An antibody Fv against Fe-S metabolism associated SufE from Ferrimonas

The target is Fe-S metabolism associated SufE from Ferrimonas, possibly one domain of the full protein: MIPSEAAFRENPVGPTLTREQLDAELKAQGHWQGRYRLLMKLGSRMPALAPQWHKADAEVAGCESATWLYHQELEGRHYFLADSEARIVRGLLVLVLAACNGRSSAELAQVGLDEWFRELGLADHLSPSRASGLNAVVRQILALADQI
Starting antibody Fv, heavy then light chain, each numbered sequentially from its first residue: VH: DVQLQESGPSLVKPSQTLSLTCSVTGDSVSSDDWSWIRKFPGNRLEYMGFVNSDGGPYYNPSLKSRISITRDTSKNQYYLDLNSVTTEDTATYYCANFNLDYWGQGTLVTVSA VL: DIVLTQSPATLSVTPGNSVSLSCRASQSVFPFLHWYQQKSHESPRLLIKYASTLASGIPSRFSGSGSGTDFTLSINSVETEDFGMYFCQQDEGLISTFGGGTKLEIK

Modelled complex:
Amino acid sequence: MIPSEAAFRENPVGPTLTREQLDAELKAQGHWQGRYRLLMKLGSRMPALAPQWHKADAEVAGCESATWLYHQELEGRHYFLADSEARIVRGLLVLVLAACNGRSSAELAQVGLDEWFRELGLADHLSPSRASGLNAVVRQILALADQI
Amino acid sequence: DVQLQESGPSLVKPSQTLSLTCSVTGDSVSSDDWSWIRKFPGNRLEYMGFVNSDGGPYYNPSLKSRISITRDTSKNQYYLDLNSVTTEDTATYYCANFNLDYWGQGTLVTVSA
Amino acid sequence: DIVLTQSPATLSVTPGNSVSLSCRASQSVFPFLHWYQQKSHESPRLLIKYASTLASGIPSRFSGSGSGTDFTLSINSVETEDFGMYFCQQDEGLISTFGGGTKLEIK
Repeated sequence: MIPSEAAFRENPVGPTLTREQLDAELKAQGHWQGRYRLLMKLGSRMPALAPQWHKADAEVAGCESATWLYHQELEGRHYFLADSEARIVRGLLVLVLAACNGRSSAELAQVGLDEWFRELGLADHLSPSRASGLNAVVRQILALADQI
Repeated sequence: DVQLQESGPSLVKPSQTLSLTCSVTGDSVSSDDWSWIRKFPGNRLEYMGFVNSDGGPYYNPSLKSRISITRDTSKNQYYLDLNSVTTEDTATYYCANFNLDYWGQGTLVTVSA
Repeated sequence: DIVLTQSPATLSVTPGNSVSLSCRASQSVFPFLHWYQQKSHESPRLLIKYASTLASGIPSRFSGSGSGTDFTLSINSVETEDFGMYFCQQDEGLISTFGGGTKLEIK
């Protein structure tokens, strides 16, 4: 059982909080601490999943903090909902979802998240466990998009 | 400069609701996330929760069914309601911004019959 | 919950000597670990943010270090105004937590 089609369509991350807007806002921060602070504020604005959706089978393996990911394909495009117990992970999920929501499988293969995070200077200050957890989320997104 | 000021009763009876107001000046309550923290006798600090820039609340699970954090953007204030208090809720209550670099002066609330 | 364990609970020092205060987290929180000072009848004051960055207006005798789960606040040449409570705080978790505190007192 997964969240409703409406929950996926009504997620503001992607349609309203776009990759282009987030890129501009993050680059306007002159220092990595400012970028992380903005990410944490963005993460508090990502819609939380109701507690009934914090299911073990939706947990992303490899994340130190509990992190959940749901997927639905609608009319050839992929939509994701996510949640996490960690502020910084929620912020990173906003970036991942903004890049991935509403994309076709072909577009998802081309999103370039590693390059984007490098451009933002985020990789320089992530712990190895956070970098590994983020990679696990990205791999799961791509795998879910290929299972059609 | 951001300034925060707590206000509310200093004495609350057990089983009642503790209600506090934080007045914010020097920033808009809609431009940041805003926190409530309390310090118990014996110097233990507890982060109670926050309200985000969209008005969405987040609560410490230890308080979850008893706590409500809300805001009024027209008054530039945010609020704490803590239901069904006991003497164990006696503490100094602080409001603070997201970064926890601006704090109110704190208000001691005593829960006593 | 991310538990922060501070040690020692009390630290007695003669002014002019240096001290180190410890904070251990139950899981990795780096760099989202911050240090606060609280004197009697005052609100907490931010000293160190992001493990090692000195907050605005804080004397350079304060410094922070650590990574992963182990963090240290160092005070070089303690001054009489430095006595009080010290707390570590993490905001890596959605709900923040504080350590139990270290009381720095005159020997």
Every structure and outcome below was computed by a model, and none has been checked at the bench.

The first trial paired two swaps: N to D at heavy-chain position 52, in CDR-H2, and S to R at light-chain position 28, in CDR-L1. Heavy-chain N52 had hydrogen-bonded through its side chain to the backbone of target S44, while light-chain S28 only grazed target E64, S127, S129 and R130. Together the swaps were predicted to be severely harmful, and the start remained the incumbent. The model could not place the variant reliably on the target, so there were no new contacts to read and no way to divide the blame.

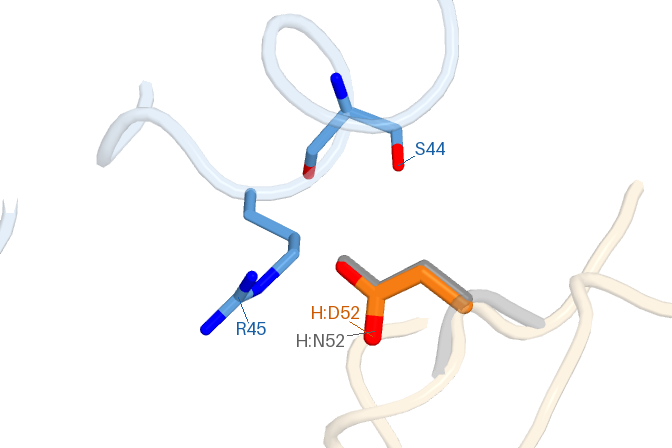
Heavy-chain N52D, with the variant laid onto the earlier design's pose, near target S44 and R45; the old side chain is gray, the new one orange and the target blue. Only one of the repeated predictions is pictured each time, with dashes for its possible hydrogen bonds; the text follows the consensus of the predictions, so the two can differ.

The next trial made one swap, L to I at light-chain position 94 in CDR-L3. L94 had shared backbone hydrogen bonds with target E85 and R87 and packed against R87. The swap was computed to be favorable, and the design carrying I94 became the incumbent. The backbone bonds to E85 and R87 survived, while the side chain now packed against target E85 and R90. Since I and L are equally nonpolar, the likely gain was one of shape: a branched side chain that fitted this edge better.

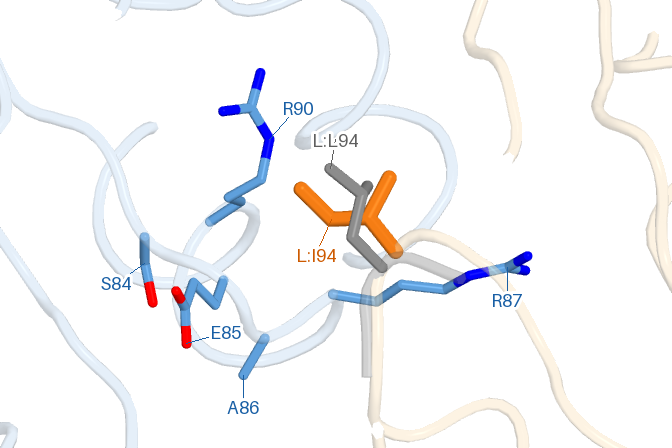
Light-chain L94I, with target S84, E85, A86, R87 and R90.

The third trial took light-chain F32, in CDR-L1, to Y. F32 had been packed among target Y36, M40 and I88. The swap was expected to hurt badly, and the incumbent stood. No dependable placement of the complex came out. Y differs from F only by a hydroxyl, so the probable difficulty was a polar group arriving in a largely nonpolar pocket.

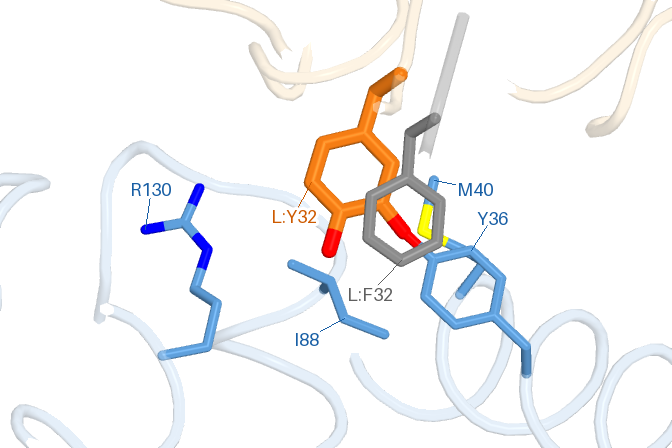
Light-chain F32Y, with target Y36, M40, I88 and R130.

Trial four combined D to G at heavy-chain position 54, in CDR-H2, with I to E at light-chain position 94. D54 had formed a salt bridge with target R45; I94 had packed on target E85 and R90 and kept its backbone hydrogen bonds. The pair was predicted to destabilize the complex strongly, so neither swap was carried forward. G54 had no lasting contact with the target, and E94 placed a negative charge beside the negative charge of target E85. Losing one attraction and adding one repulsion would both be expected to cost affinity, but the trial could not weigh them separately.

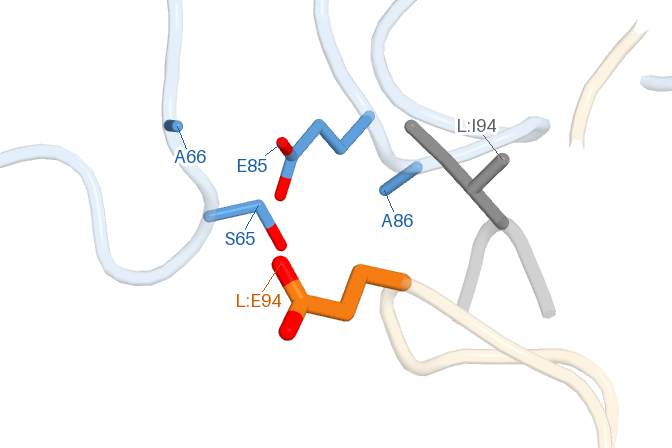
Light-chain I94E, with the old binder laid onto the new pose, near target S65, A66, E85 and A86.

Trial five joined D to E at heavy-chain position 32, in CDR-H1, to F to Y at light-chain position 32. Heavy-chain D32 had held a salt bridge with target K41, and light-chain F32 sat against target Y36, M40 and I88. The combination was computed to be highly unfavorable, leaving the incumbent unchanged. Again the model gave no trustworthy arrangement. The light-chain swap had already fared just as poorly alone, so the effect of the longer acid at heavy-chain 32 remained unknown.

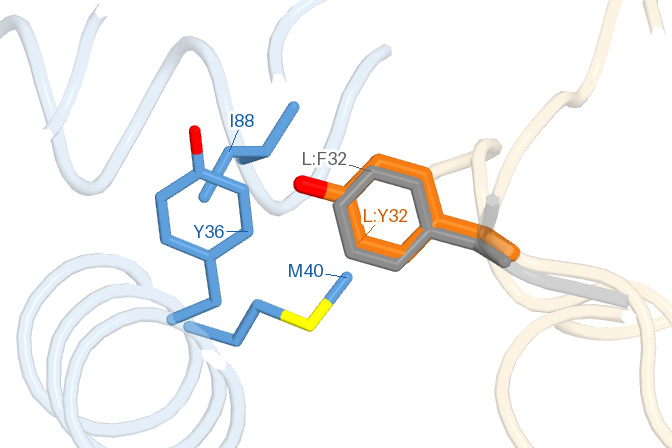
Light-chain F32Y, with the variant laid onto the earlier design's pose, near target Y36, M40 and I88.

In trial six, light-chain Y50, in CDR-L2, became H. Y50 had lain against target W32 and Q33, at one end of the site. The swap was expected to reduce affinity greatly and was dropped. The new residue's contacts could not be read with confidence. H has a smaller, more polar ring than Y, which probably offered target W32 a poorer partner.

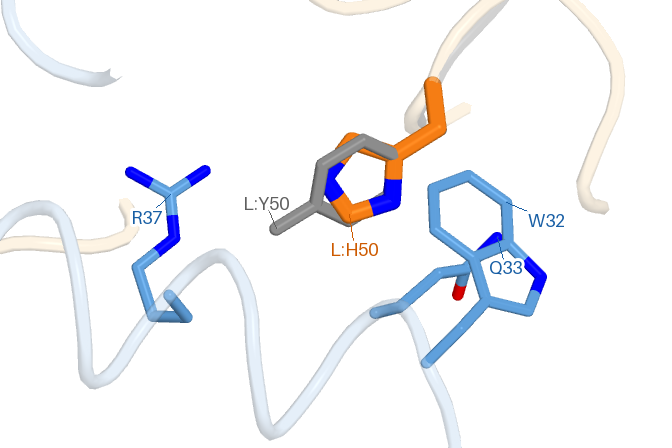
Light-chain Y50H, with the variant laid onto the earlier design's pose, near target W32, Q33 and R37.

Trial seven changed D to Y at heavy-chain position 33, in CDR-H1, and P to G at light-chain position 31, in CDR-L1. D33 had hydrogen-bonded to target S44, and P31 had packed on target W32. The two together were predicted to be very harmful, and the incumbent held. With no reliable pose, the cause stayed open: Y is much bulkier than D and lacks its charge, while G has no side chain to cover W32.

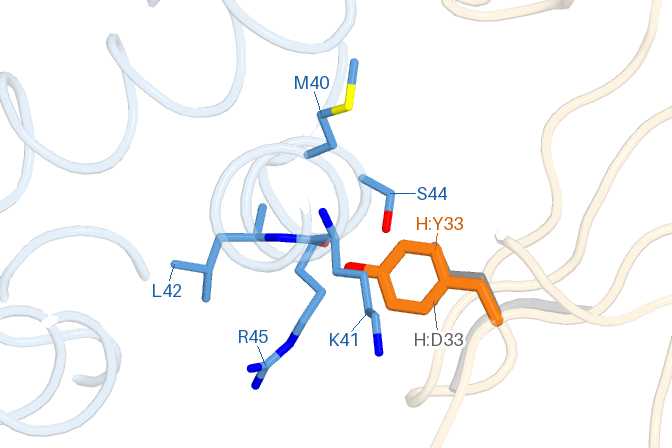
Heavy-chain D33Y, with the variant laid onto the earlier design's pose, near target M40, K41, L42, S44 and R45.

Trial eight swapped F to Y at light-chain position 30, in CDR-L1, and G to Q at light-chain position 93, in CDR-L3. F30 had only brushed target S127; G93 had offered a backbone hydrogen bond to target R87. This pair was expected to enhance affinity, and both swaps entered the incumbent. Y30 still made only marginal contact, now with target H125 and S127. Q93 kept the backbone bond to R87, hydrogen-bonded to target S65 and packed on E85. The new contacts point to Q93 as the likelier contributor, though the swaps were not tested apart.

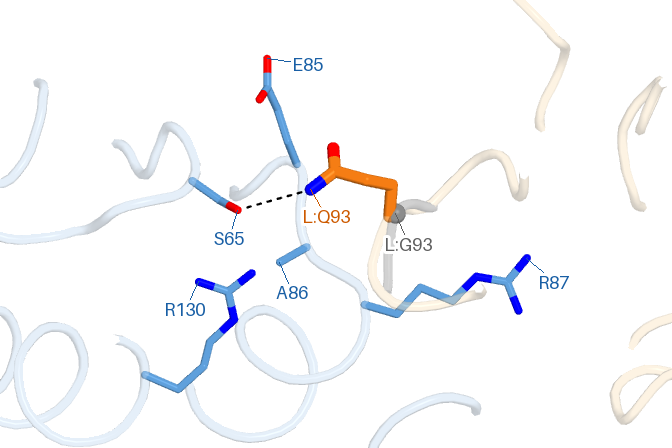
Light-chain G93Q, with target S65, E85, A86, R87 and R130.

Trial nine paired N to S at heavy-chain position 52 with F to Y at heavy-chain position 98, in CDR-H3. N52 had hydrogen-bonded to the backbone of target S44, and F98 had packed across target R37, M40, K41 and R87. The pair was predicted to be severely destabilizing and was set aside. No firm placement emerged. One swap shortened a hydrogen-bonding side chain and the other added a hydroxyl to a buried-looking ring; this trial alone could not say which mattered.

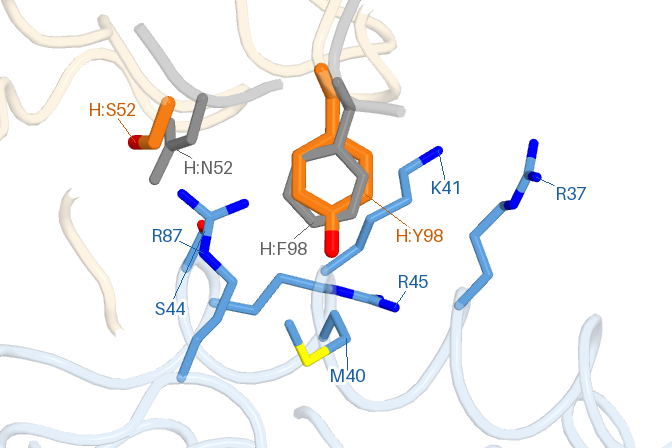
Heavy-chain F98Y and N52S, with target R37, M40, K41, S44, R45 and R87.

Trial ten put Y in place of N at heavy-chain position 52 and R in place of K at light-chain position 49, a framework residue. N52 had its bond to the backbone of target S44, while K49 sat uncomfortably near target R37, both being positive. The outcome was computed to be strongly unfavorable, and the incumbent stayed. The contacts could not be resolved. R49 would have kept the like charge, and Y52 would have brought much more bulk, but their shares are unknown.

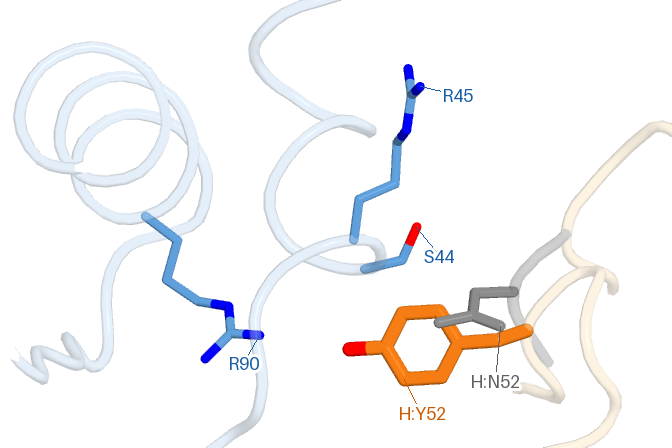
Heavy-chain N52Y, with target S44, R45 and R90.

Trial eleven combined N to S at heavy-chain position 52 with S to D at light-chain position 28. N52 still bonded to the backbone of target S44, and S28 hydrogen-bonded through its own backbone to target E64. The pair was predicted to be essentially neutral, so the incumbent was retained. S52 packed on S44 without the hydrogen bond. D28 hydrogen-bonded to target S127 but lay near the like charge of E64, a mixture that may have balanced out. Because S52 was tolerated here, F98Y became the likelier culprit in trial nine, though not a proven one.

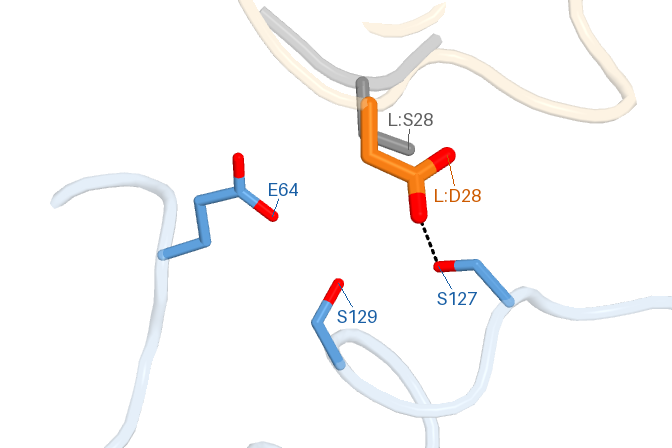
Light-chain S28D, with target E64, S127 and S129.

Trial twelve replaced D with P at light-chain position 91, in CDR-L3. D91 had made only slight contact with target M40 and R87. The swap was expected to hurt, and it was not kept. P91 packed on M40, but neighboring Q93 lost both its packing on target E85 and its backbone hydrogen bond to R87. The rigid ring of P may have disturbed the loop, costing more than its own contact returned.

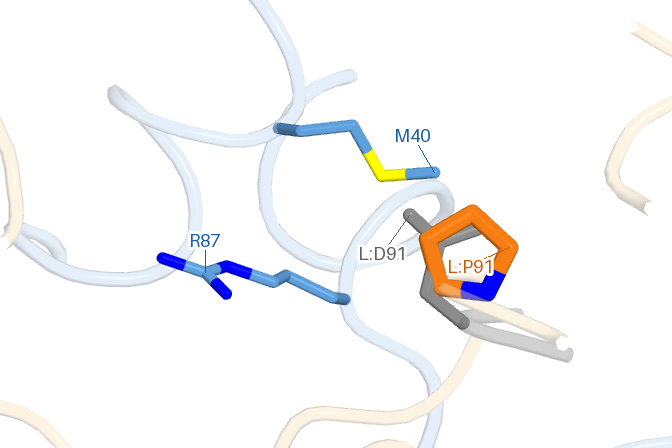
Light-chain D91P, with target M40 and R87.

Trial thirteen cut heavy-chain Y58, in CDR-H2, down to S. Y58 had hydrogen-bonded to the backbone of target S44, packed on S44 and hydrogen-bonded to target R90. Even so, the swap was predicted to be harmless, neither better nor worse in any clear way, and the incumbent remained. S58 was too short to keep a lasting contact. Elsewhere, light-chain S28 gained a hydrogen bond to target S127 and P31 packed on target L126, which may have made up the loss.

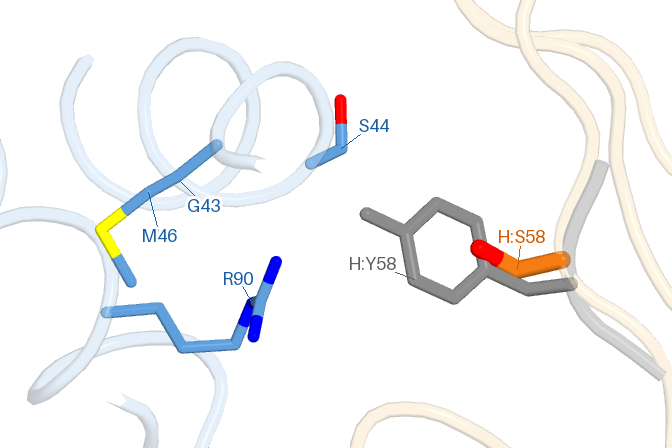
Heavy-chain Y58S, with target G43, S44, M46 and R90.

Trial fourteen tested K for S at light-chain position 28, where the S backbone had bonded to target E64. The swap was expected to reduce affinity and was rejected. Although its charge was opposite to that of E64, K28 scarcely met it, and light-chain Q93 lost its hydrogen bond to target S65. Those losses may explain part of the result.

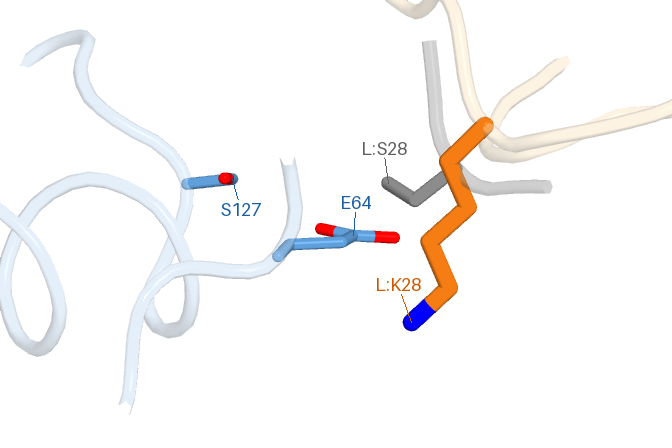
Light-chain S28K, with target E64 and S127.

Trial fifteen changed S to D at heavy-chain position 53, in CDR-H2, where S had merely skimmed target R45. The swap was computed to be very unfavorable, and the incumbent was unchanged. Yet D53 did form a salt bridge with R45. Heavy-chain D54 already served that residue and now lost its packing there, so two neighboring negative charges were probably competing for one partner.

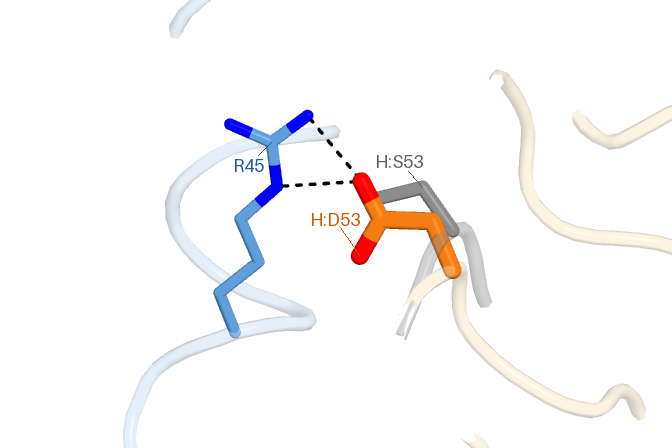
Heavy-chain S53D, with target R45.

Trial sixteen swapped F to K at light-chain position 32, which still packed on target Y36, M40 and I88. It was predicted to be severely harmful and went no further. The model found no dependable pose. A charged chain is a poor substitute for a nonpolar ring here, in keeping with the earlier failure of the more modest change to Y.

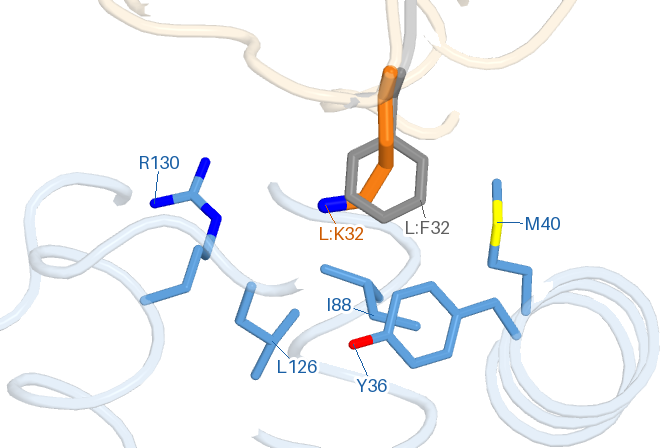
Light-chain F32K, with the variant laid onto the earlier design's pose, near target Y36, M40, I88, L126 and R130.

Trial seventeen took heavy-chain N99, in CDR-H3, to F. N99 had hydrogen-bonded to target R37 and packed on it. The swap was predicted to stabilize the complex, and F99 joined the incumbent. The new ring packed across target R37, M40 and K41, and heavy-chain D101 gained a salt bridge with R37. Wider nonpolar contact probably outweighed the lost hydrogen bond.

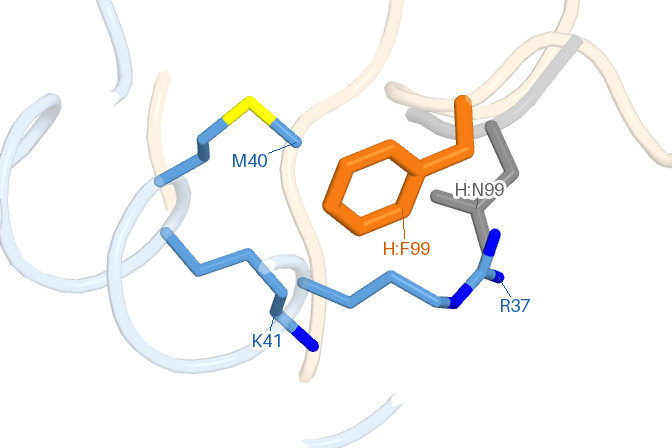
Heavy-chain N99F, with target R37, M40 and K41.

That incumbent was the best design overall, predicted to be a large improvement on the start. It carries L94I, F30Y and G93Q in the light chain and N99F in the heavy chain: VH: DVQLQESGPSLVKPSQTLSLTCSVTGDSVSSDDWSWIRKFPGNRLEYMGFVNSDGGPYYNPSLKSRISITRDTSKNQYYLDLNSVTTEDTATYYCANFFLDYWGQGTLVTVSA VL: DIVLTQSPATLSVTPGNSVSLSCRASQSVYPFLHWYQQKSHESPRLLIKYASTLASGIPSRFSGSGSGTDFTLSINSVETEDFGMYFCQQDEQIISTFGGGTKLEIK

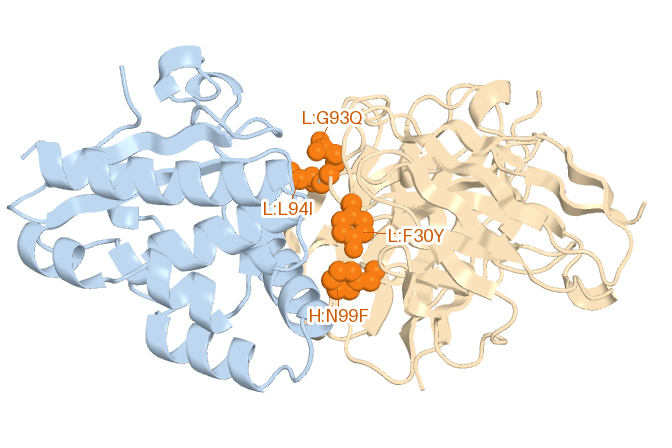
The whole final complex, with the target pale blue, the binder pale orange and the side chains that differ from the start shown as orange spheres.

For this target, the predictions favor a nonpolar center ringed by well-placed polar contacts. Light-chain 32 should stay F against target Y36, M40 and I88, since both Y and K failed there alone. F at heavy-chain 99 adds to that center; F at 98 also appears worth keeping, though Y was tried there only beside another swap. Light-chain 50 favors Y over H against W32. At light-chain 94, I was preferred to L, and an acid facing E85 looks unwise, though E was tested only in a pair. Q at light-chain 93 seems useful for reaching S65 and E85.

Around the edge, acids suit the target's positive residues: heavy-chain D32 meets K41, D54 meets R45 and D101 meets R37. More acid is not automatically better, as D at heavy-chain 53 showed. Heavy-chain 58 tolerates S, and 52 probably does too, while D and Y at 52 appeared only in failing pairs. At light-chain 28, small S is favored over K, and P is best avoided at light-chain 91.